What a minibinder needs to hold an mRNA interferase

Near the end of the target's chain, on a helix, sits a tyrosine: a flat aromatic ring carrying a polar hydroxyl, so a partner can meet it with grease, with a hydrogen bond, or with both. The target is an mRNA interferase from the Parcubacteria group, a type of enzyme that cuts messenger RNA. Around that tyrosine the site mixes oily side chains with charged ones, and a 75-residue minibinder lies across it, mostly through its first and third helices.

Target sequence: MRTSRIPSRGDIVRVTFHPTRGHEQTGMRPAVVVSHKEFNEKCGLAIVVPITSKIKGYSNEVTIASKHVRGVALTAHVRSIDWKDRQVVFVGECPLPALRSIQEMLVSYIESEV
Starting binder sequence: SLFKGMSEKQLRRKVGKILRHIKRRILERFFPPEQVEEILDAIDEDEDVEDELEDVSDEEWEVMVKMFKEMLGLN

The predicted pose of the binder on its target:
Amino acid sequence: MRTSRIPSRGDIVRVTFHPTRGHEQTGMRPAVVVSHKEFNEKCGLAIVVPITSKIKGYSNEVTIASKHVRGVALTAHVRSIDWKDRQVVFVGECPLPALRSIQEMLVSYIESEV
Amino acid sequence: SLFKGMSEKQLRRKVGKILRHIKRRILERFFPPEQVEEILDAIDEDEDVEDELEDVSDEEWEVMVKMFKEMLGLN
Repeated sequence: MRTSRIPSRGDIVRVTFHPTRGHEQTGMRPAVVVSHKEFNEKCGLAIVVPITSKIKGYSNEVTIASKHVRGVALTAHVRSIDWKDRQVVFVGECPLPALRSIQEMLVSYIESEV
Repeated sequence: SLFKGMSEKQLRRKVGKILRHIKRRILERFFPPEQVEEILDAIDEDEDVEDELEDVSDEEWEVMVKMFKEMLGLN
């Protein structure tokens, strides 16, 4: 495949995080892209929710079960990444029910009354 | 769009500010305030933009929420 891929909402990607002053590994971490493609293209960022296999049963976890990635999306760990600067590899698509749950949780955290 | 007319640099700065406030709000639901600051400091090691505006009005917060939802492609 020769065409660059702009991270798109619903993508599961593996992404390198910068060595935060001492972390350096060959392992790229999986994450769900939650910001839409046009925005990501325009700003060079993508908003992602990391996926981990360390399931704790917390209320901020959304189960991810796809053929390529198994674990939980950590909605409380939502963050941006510079996808042009970091190595980002498309893995597959997040199941729609899980993507919807992630979005609903993120919105619910921030639309509290008052 | 709430981002209309912004350059790439302006967008990235705005995203950084919005996400800082969003992350703080989310973490405050799960952790005591003193732990929230410690967690945010650890997370910020990998971020481009620091935002020191800690107090926002309810109106400003409402706008930030709308902008965040627009980033997600929501109405």

Every structure and every verdict on binding here is computed, read from a modelled interface rather than measured at the bench. Each mutant is compared with the baseline, the best design so far, and replaces it only if predicted to bind better.

Would I26H together with W61M likely compromise the hold of the binder on the target? Unlikely; the predicted hold stays about the same. In the baseline, I26 on helix 1 packs against the target's A76 and Y109, while W61 on helix 3 packs on I110 and hydrogen-bonds to its backbone. H26 keeps both its contacts and adds a hydrogen bond to N60; M61 keeps the packing but loses the hydrogen bond. Those changes may offset each other, though the pair cannot be separated. The baseline stands.

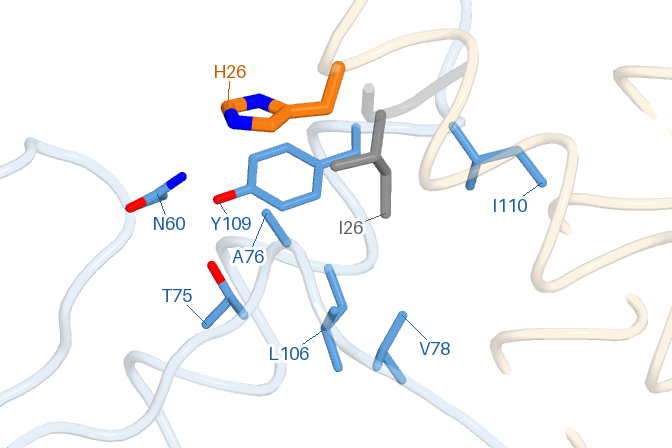
Close-up of I26H, with the old side chain gray, the new one orange and the target's residues blue, among them N60, A76 and Y109. The close-ups each come from a single predicted structure, whose polar contacts are dashed; some don't hold up in repeat predictions, and the text doesn't count them.

In which direction does E8Q push binding? Nowhere, by prediction; it stays put. E8 lies early in helix 1 and packs on the target's C43. Q8 keeps that contact and gains a hydrogen bond to the backbone of K42. The replacement removes a negative charge but stays polar and nearly the same size, which may be why so little changes. The baseline is kept.

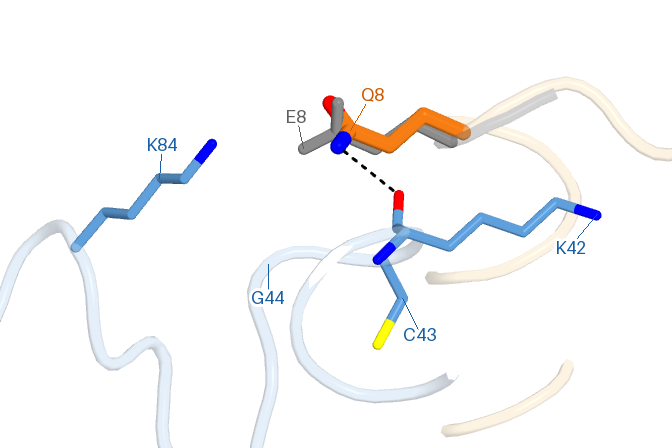
Close-up of E8Q near the target's K42, C43, G44 and K84.

Is binding to the target diminished in the L11M mutant? No, it is predicted to be undiminished. L11, on helix 1, rests on the target's K42 and C43; M11 does the same and also touches F39. One oily side chain stands in for another of similar size, so a level result is plausible, and the extra contact earns no visible gain. L11 stays in the baseline.

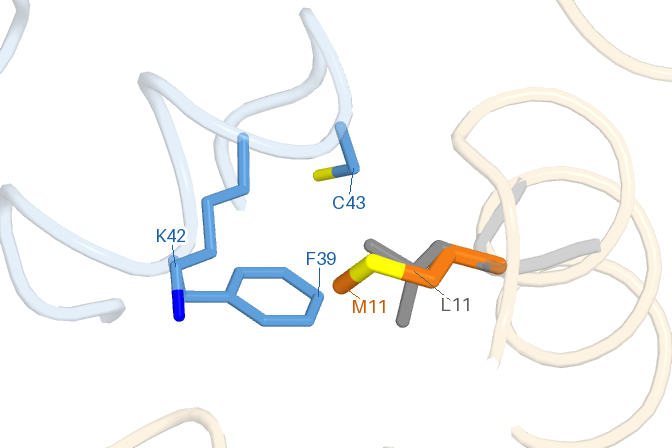
Close-up of L11M beside the target's F39, K42 and C43.

Is binding preserved when F3N and R25Y are made together? No, it is predicted to be greatly reduced. In the baseline, F3, in the loop before helix 1, packs on the target's F39, while R25 on helix 1 makes only glancing contact with Y109 and I110. N3 gives up the ring-to-ring contact for a hydrogen bond from its own backbone to K42. Y25 actually gains, packing on Y109 and S112 and hydrogen-bonding to S112. The lost aromatic contact at F39 is a reasonable suspect, but the two replacements were never tested apart. Neither is carried forward.

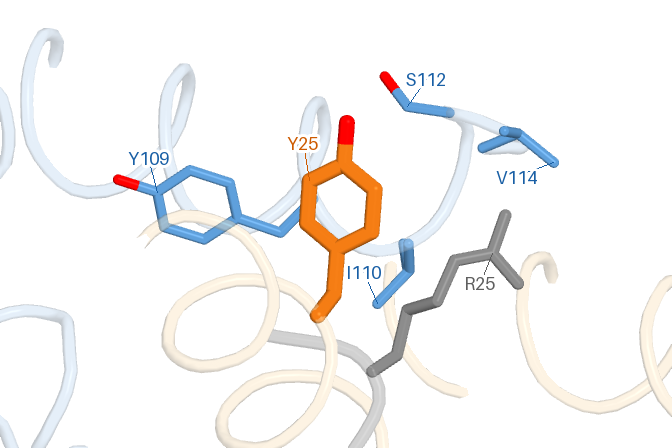
Close-up of R25Y with the target's Y109, I110, S112 and V114.

Before I put W61Y with V65L on the order sheet, tell me: does the pair hurt binding to the target? Yes, predicted binding suffers badly. Both residues sit on helix 3 and pack on the target's I110. Y61 keeps that packing and the hydrogen bond to the I110 backbone, and L65 even adds a contact with E111. The listed contacts therefore don't explain so large a drop, and nothing here says which replacement is to blame. The baseline keeps W61 and V65.

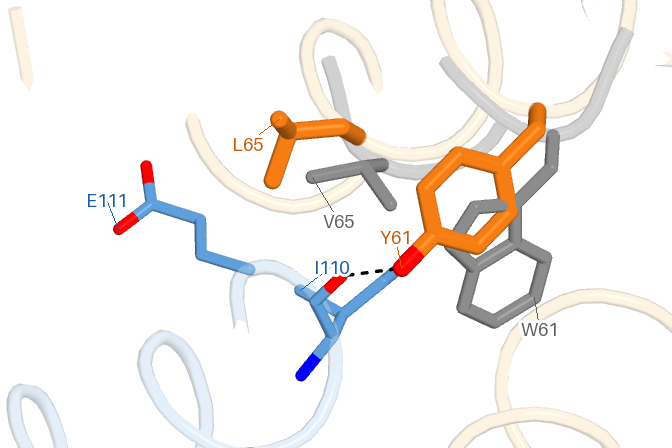
Close-up of W61Y and V65L against the target's I110 and E111.

Should L72Y be avoided? Yes, predicted binding drops sharply. L72, at the end of helix 3, packs on the target's V34, and its backbone hydrogen-bonds to R9. For Y72 the model settles on no trustworthy placement, so there are no new contacts to compare. Tyrosine is larger and more polar than leucine, and may simply not fit where L72 does. The baseline remains unchanged.

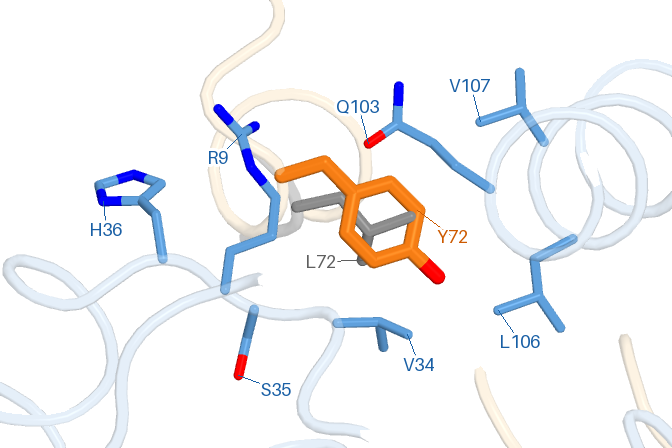
Close-up of L72Y, with the target's R9, V34, H36, Q103 and V107 among the residues around it.

Would D51V likely compromise the hold of the binder on the target? Unlikely; the hold is predicted to tighten. D51 sits in the loop after helix 2 and has no steady contact with the target, and V51 has none either. The only new contact is elsewhere, where F68 on helix 3 reaches the target's L106. The contacts don't really account for the gain. One possibility is that removing a negative charge eases repulsion within a very acidic stretch of the binder. D51V is carried forward into the new baseline.

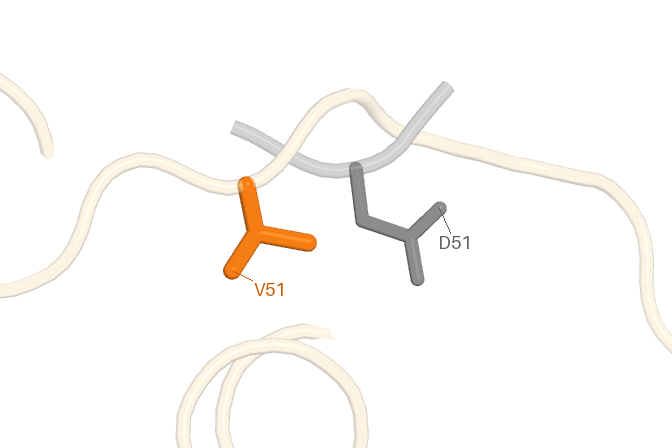
Close-up of D51V, where no target residue is close enough to be shown.

In which direction does I26G push binding? Downward, by prediction. I26 packs on the target's A76 and Y109 from helix 1, and G26, having no side chain, only grazes them. Contacts shift elsewhere too: R12 swaps its packing on C43 for a hydrogen bond to the G44 backbone, and D46 picks up F17 but loses a backbone hydrogen bond to R79. The likeliest reason for the loss is the missing oily surface over A76 and Y109. I26 stays.

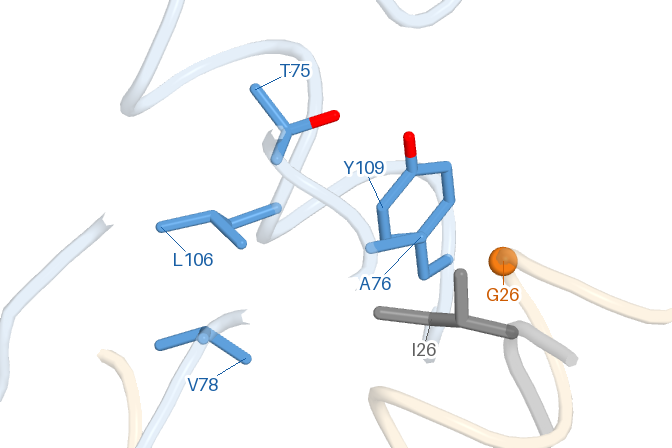
Close-up of I26G near the target's T75, A76, V78, L106 and Y109.

Is binding to the target diminished in the D48A mutant? Yes, it is predicted to be diminished. D48, in the loop after helix 2, forms a salt bridge with the target's R86, hydrogen-bonds to the backbone of D82 and packs on I81 and D82. A48 keeps only the packing on D82. Alanine has no charge to offer an arginine, which probably explains the drop. The baseline keeps its aspartate.

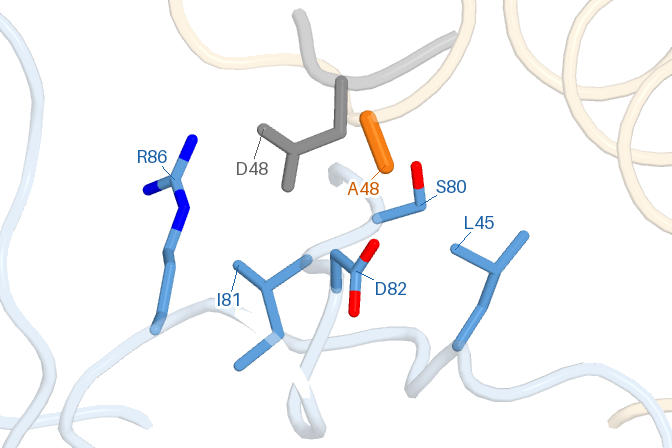
Close-up of D48A with the target's L45, S80, I81, D82 and R86.

Is binding preserved when A42E and E45K are made together? Yes, it is predicted to be essentially preserved. Both residues are on helix 2, and neither steadily touches the target in the baseline. E42 still doesn't, and K45 comes only marginally close to H18. With so little contact at stake, a level result is unsurprising. Neither replacement is adopted here.

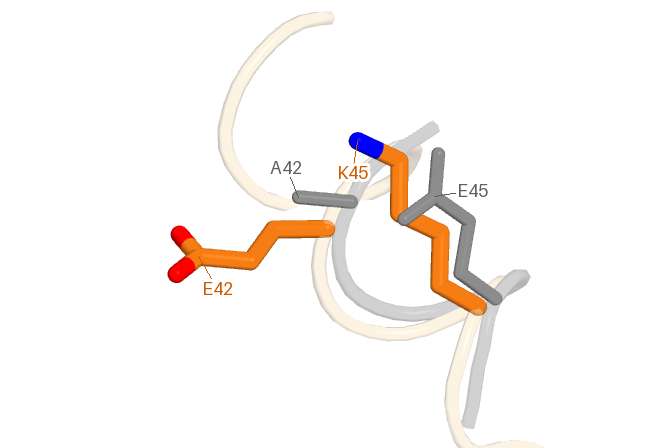
Close-up of E45K and A42E, with no target residue close enough to be shown.

Before I put E8Q on the order sheet, this time on the baseline that carries V51, tell me: does it hurt binding to the target? No, the prediction is essentially neutral. Q8 again keeps C43 and adds the hydrogen bond to the K42 backbone. Meanwhile F68 lets go of L106. The same replacement gives the same answer on two backgrounds, which suggests that a negative charge at position 8 matters little. E8 stays.

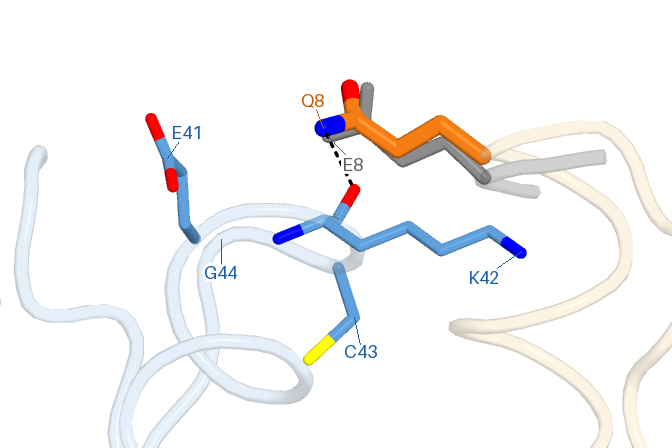
Close-up of E8Q near the target's E41, K42, C43 and G44.

Should L19M with E45K be avoided? No, the pair is predicted to boost binding. L19, on helix 1, packs on the target's I47, R79 and S80; M19 keeps I47 and R79 and trades S80 for V78. K45, on helix 2, touches nothing on the target. Methionine's longer, flexible side chain may suit the oily V78, but the contacts cannot rule out a share for the charge reversal at position 45. Both replacements join D51V in the new baseline.

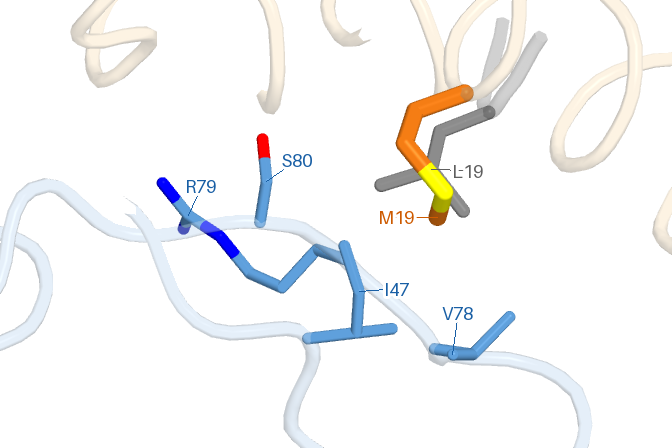
Close-up of L19M with the target's I47, V78, R79 and S80.

Would F30V likely compromise the hold of the binder on the target? Unlikely; the predicted hold stays about the same. F30, near the end of helix 1, packs on the target's N60, A76 and Y109, and V30 still reaches all three. Valine is smaller and not aromatic, but it is still oily, which seems to be enough here. The baseline keeps F30.

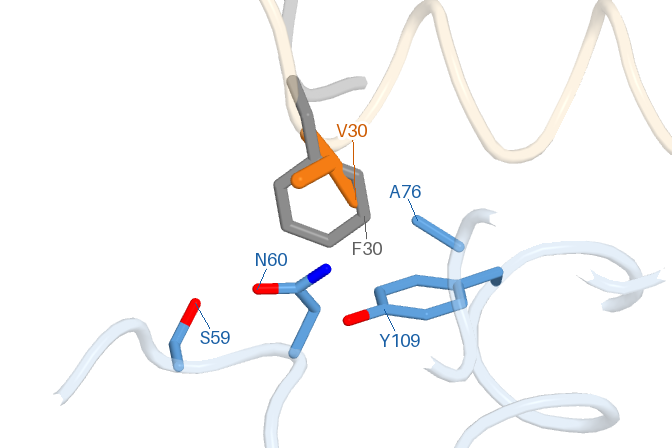
Close-up of F30V beside the target's S59, N60, A76 and Y109.

In which direction does W61H push binding? Nowhere, by prediction. In the current baseline W61 packs on the target's I110; H61 does too, and adds a hydrogen bond to the I110 backbone. Nearby, R25 also gains I110, while R29 loses its hydrogen bond to the Y109 backbone and F30 loses N60. Gains and losses may roughly cancel. W61 remains.

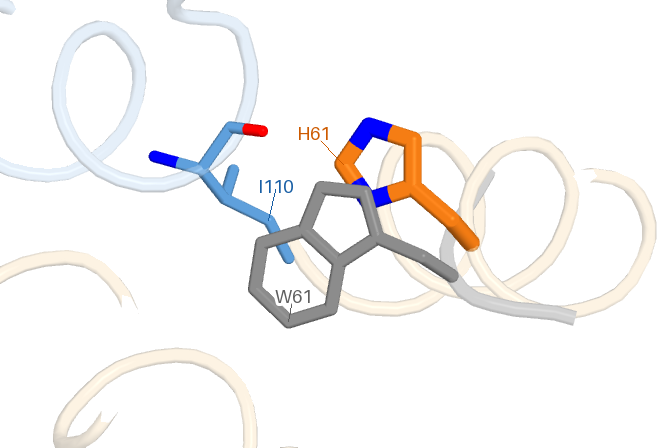
Close-up of W61H at the target's I110.

Is binding to the target diminished in the R12L mutant? Yes, it is predicted to be diminished. From helix 1, R12 forms a salt bridge with the target's D82, hydrogen-bonds to the C43 backbone and packs on C43 and L45. L12 keeps only L45, and its neighbor E8 loses C43 as well. Leucine cannot pair with an acid, so the lost charge contact is the probable cause. R12 stays.

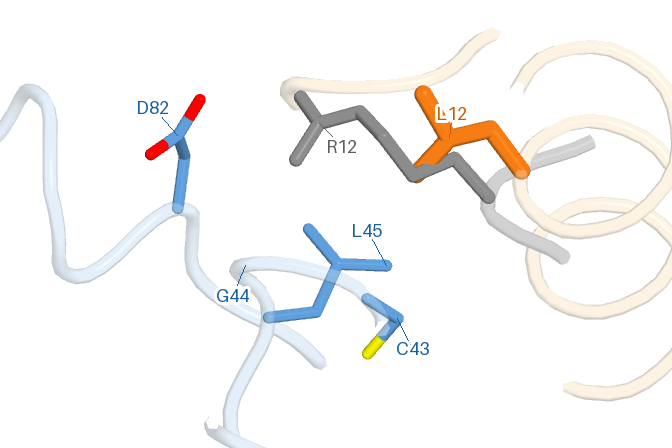
Close-up of R12L with the target's C43, G44, L45 and D82.

Is binding preserved when D48A and W61H are made together? No, it is predicted to be reduced. D48 again gives up its salt bridge to the target's R86 and its hydrogen bond to the D82 backbone, and A48 touches nothing. H61 holds on to I110 and hydrogen-bonds to its backbone. Alone, W61H was neutral and D48A was harmful, so the loss most likely comes from position 48. Neither replacement is kept.

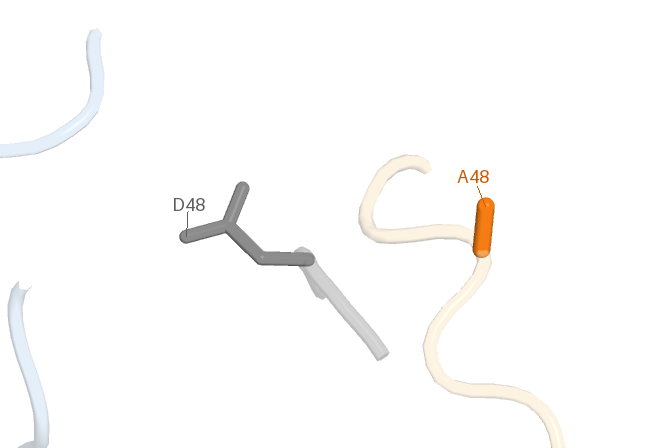
Close-up of D48A, with the old binder laid onto the new pose and no target residue close enough to be shown.

Before I put E8Q with I22V on the order sheet, tell me: does the pair hurt binding to the target? No, the prediction is essentially neutral. Q8 behaves as before, keeping C43 and adding the K42 backbone. V22, on helix 1, still packs on I110 as I22 does, one oily side chain replacing another that is only slightly larger. The baseline keeps E8 and I22.

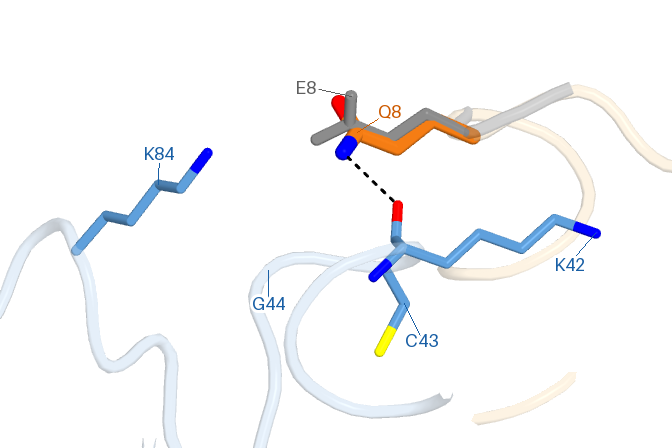
Close-up of E8Q with the target's K42, C43, G44 and K84.

The best design overall is therefore the starting binder with three replacements: D51V, L19M and E45K. It is predicted to bind better than the start, though whether it binds at all is unknown.

Final binder sequence: SLFKGMSEKQLRRKVGKIMRHIKRRILERFFPPEQVEEILDAIDKDEDVEVELEDVSDEEWEVMVKMFKEMLGLN

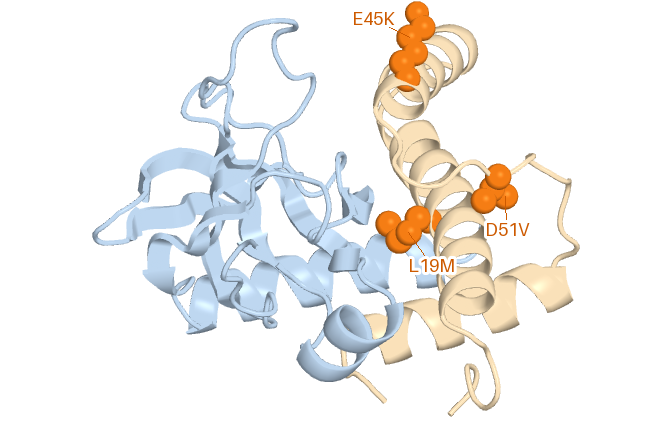
The whole final complex, with the target pale blue, the binder pale orange and the side chains that differ from the start as orange spheres.

What, then, does this target want from a binder? The predictions favor charge where the target is charged. An arginine at position 12 answers the target's D82, and an aspartate at 48 answers R86; losing either one costs predicted binding, and the loss at 48 shows up twice.

Along helix 1 they favor oily side chains. Position 26 needs one over A76 and Y109, since glycine is worse; histidine was level there, but only alongside W61M. Positions 11 and 30 accept another oily residue without loss, as does 22, tested only beside E8Q. Methionine at 19 belongs to an improving pair, so its credit is shared with K45. An aromatic at position 3, facing F39, looks worth keeping, though its loss was tested only together with R25Y.

On helix 3, position 72 favors leucine, and tyrosine there is best avoided. Position 61 is more forgiving over I110: histidine is neutral alone, and methionine was level in a pair. Tyrosine at 61 with leucine at 65 did very badly for reasons the contacts don't show, so that pair is one to avoid.

Position 8 takes either glutamate or glutamine. Finally, residues away from the interface can still matter: valine at 51 improves the prediction without touching the target, a reminder that contacts alone don't tell the whole story.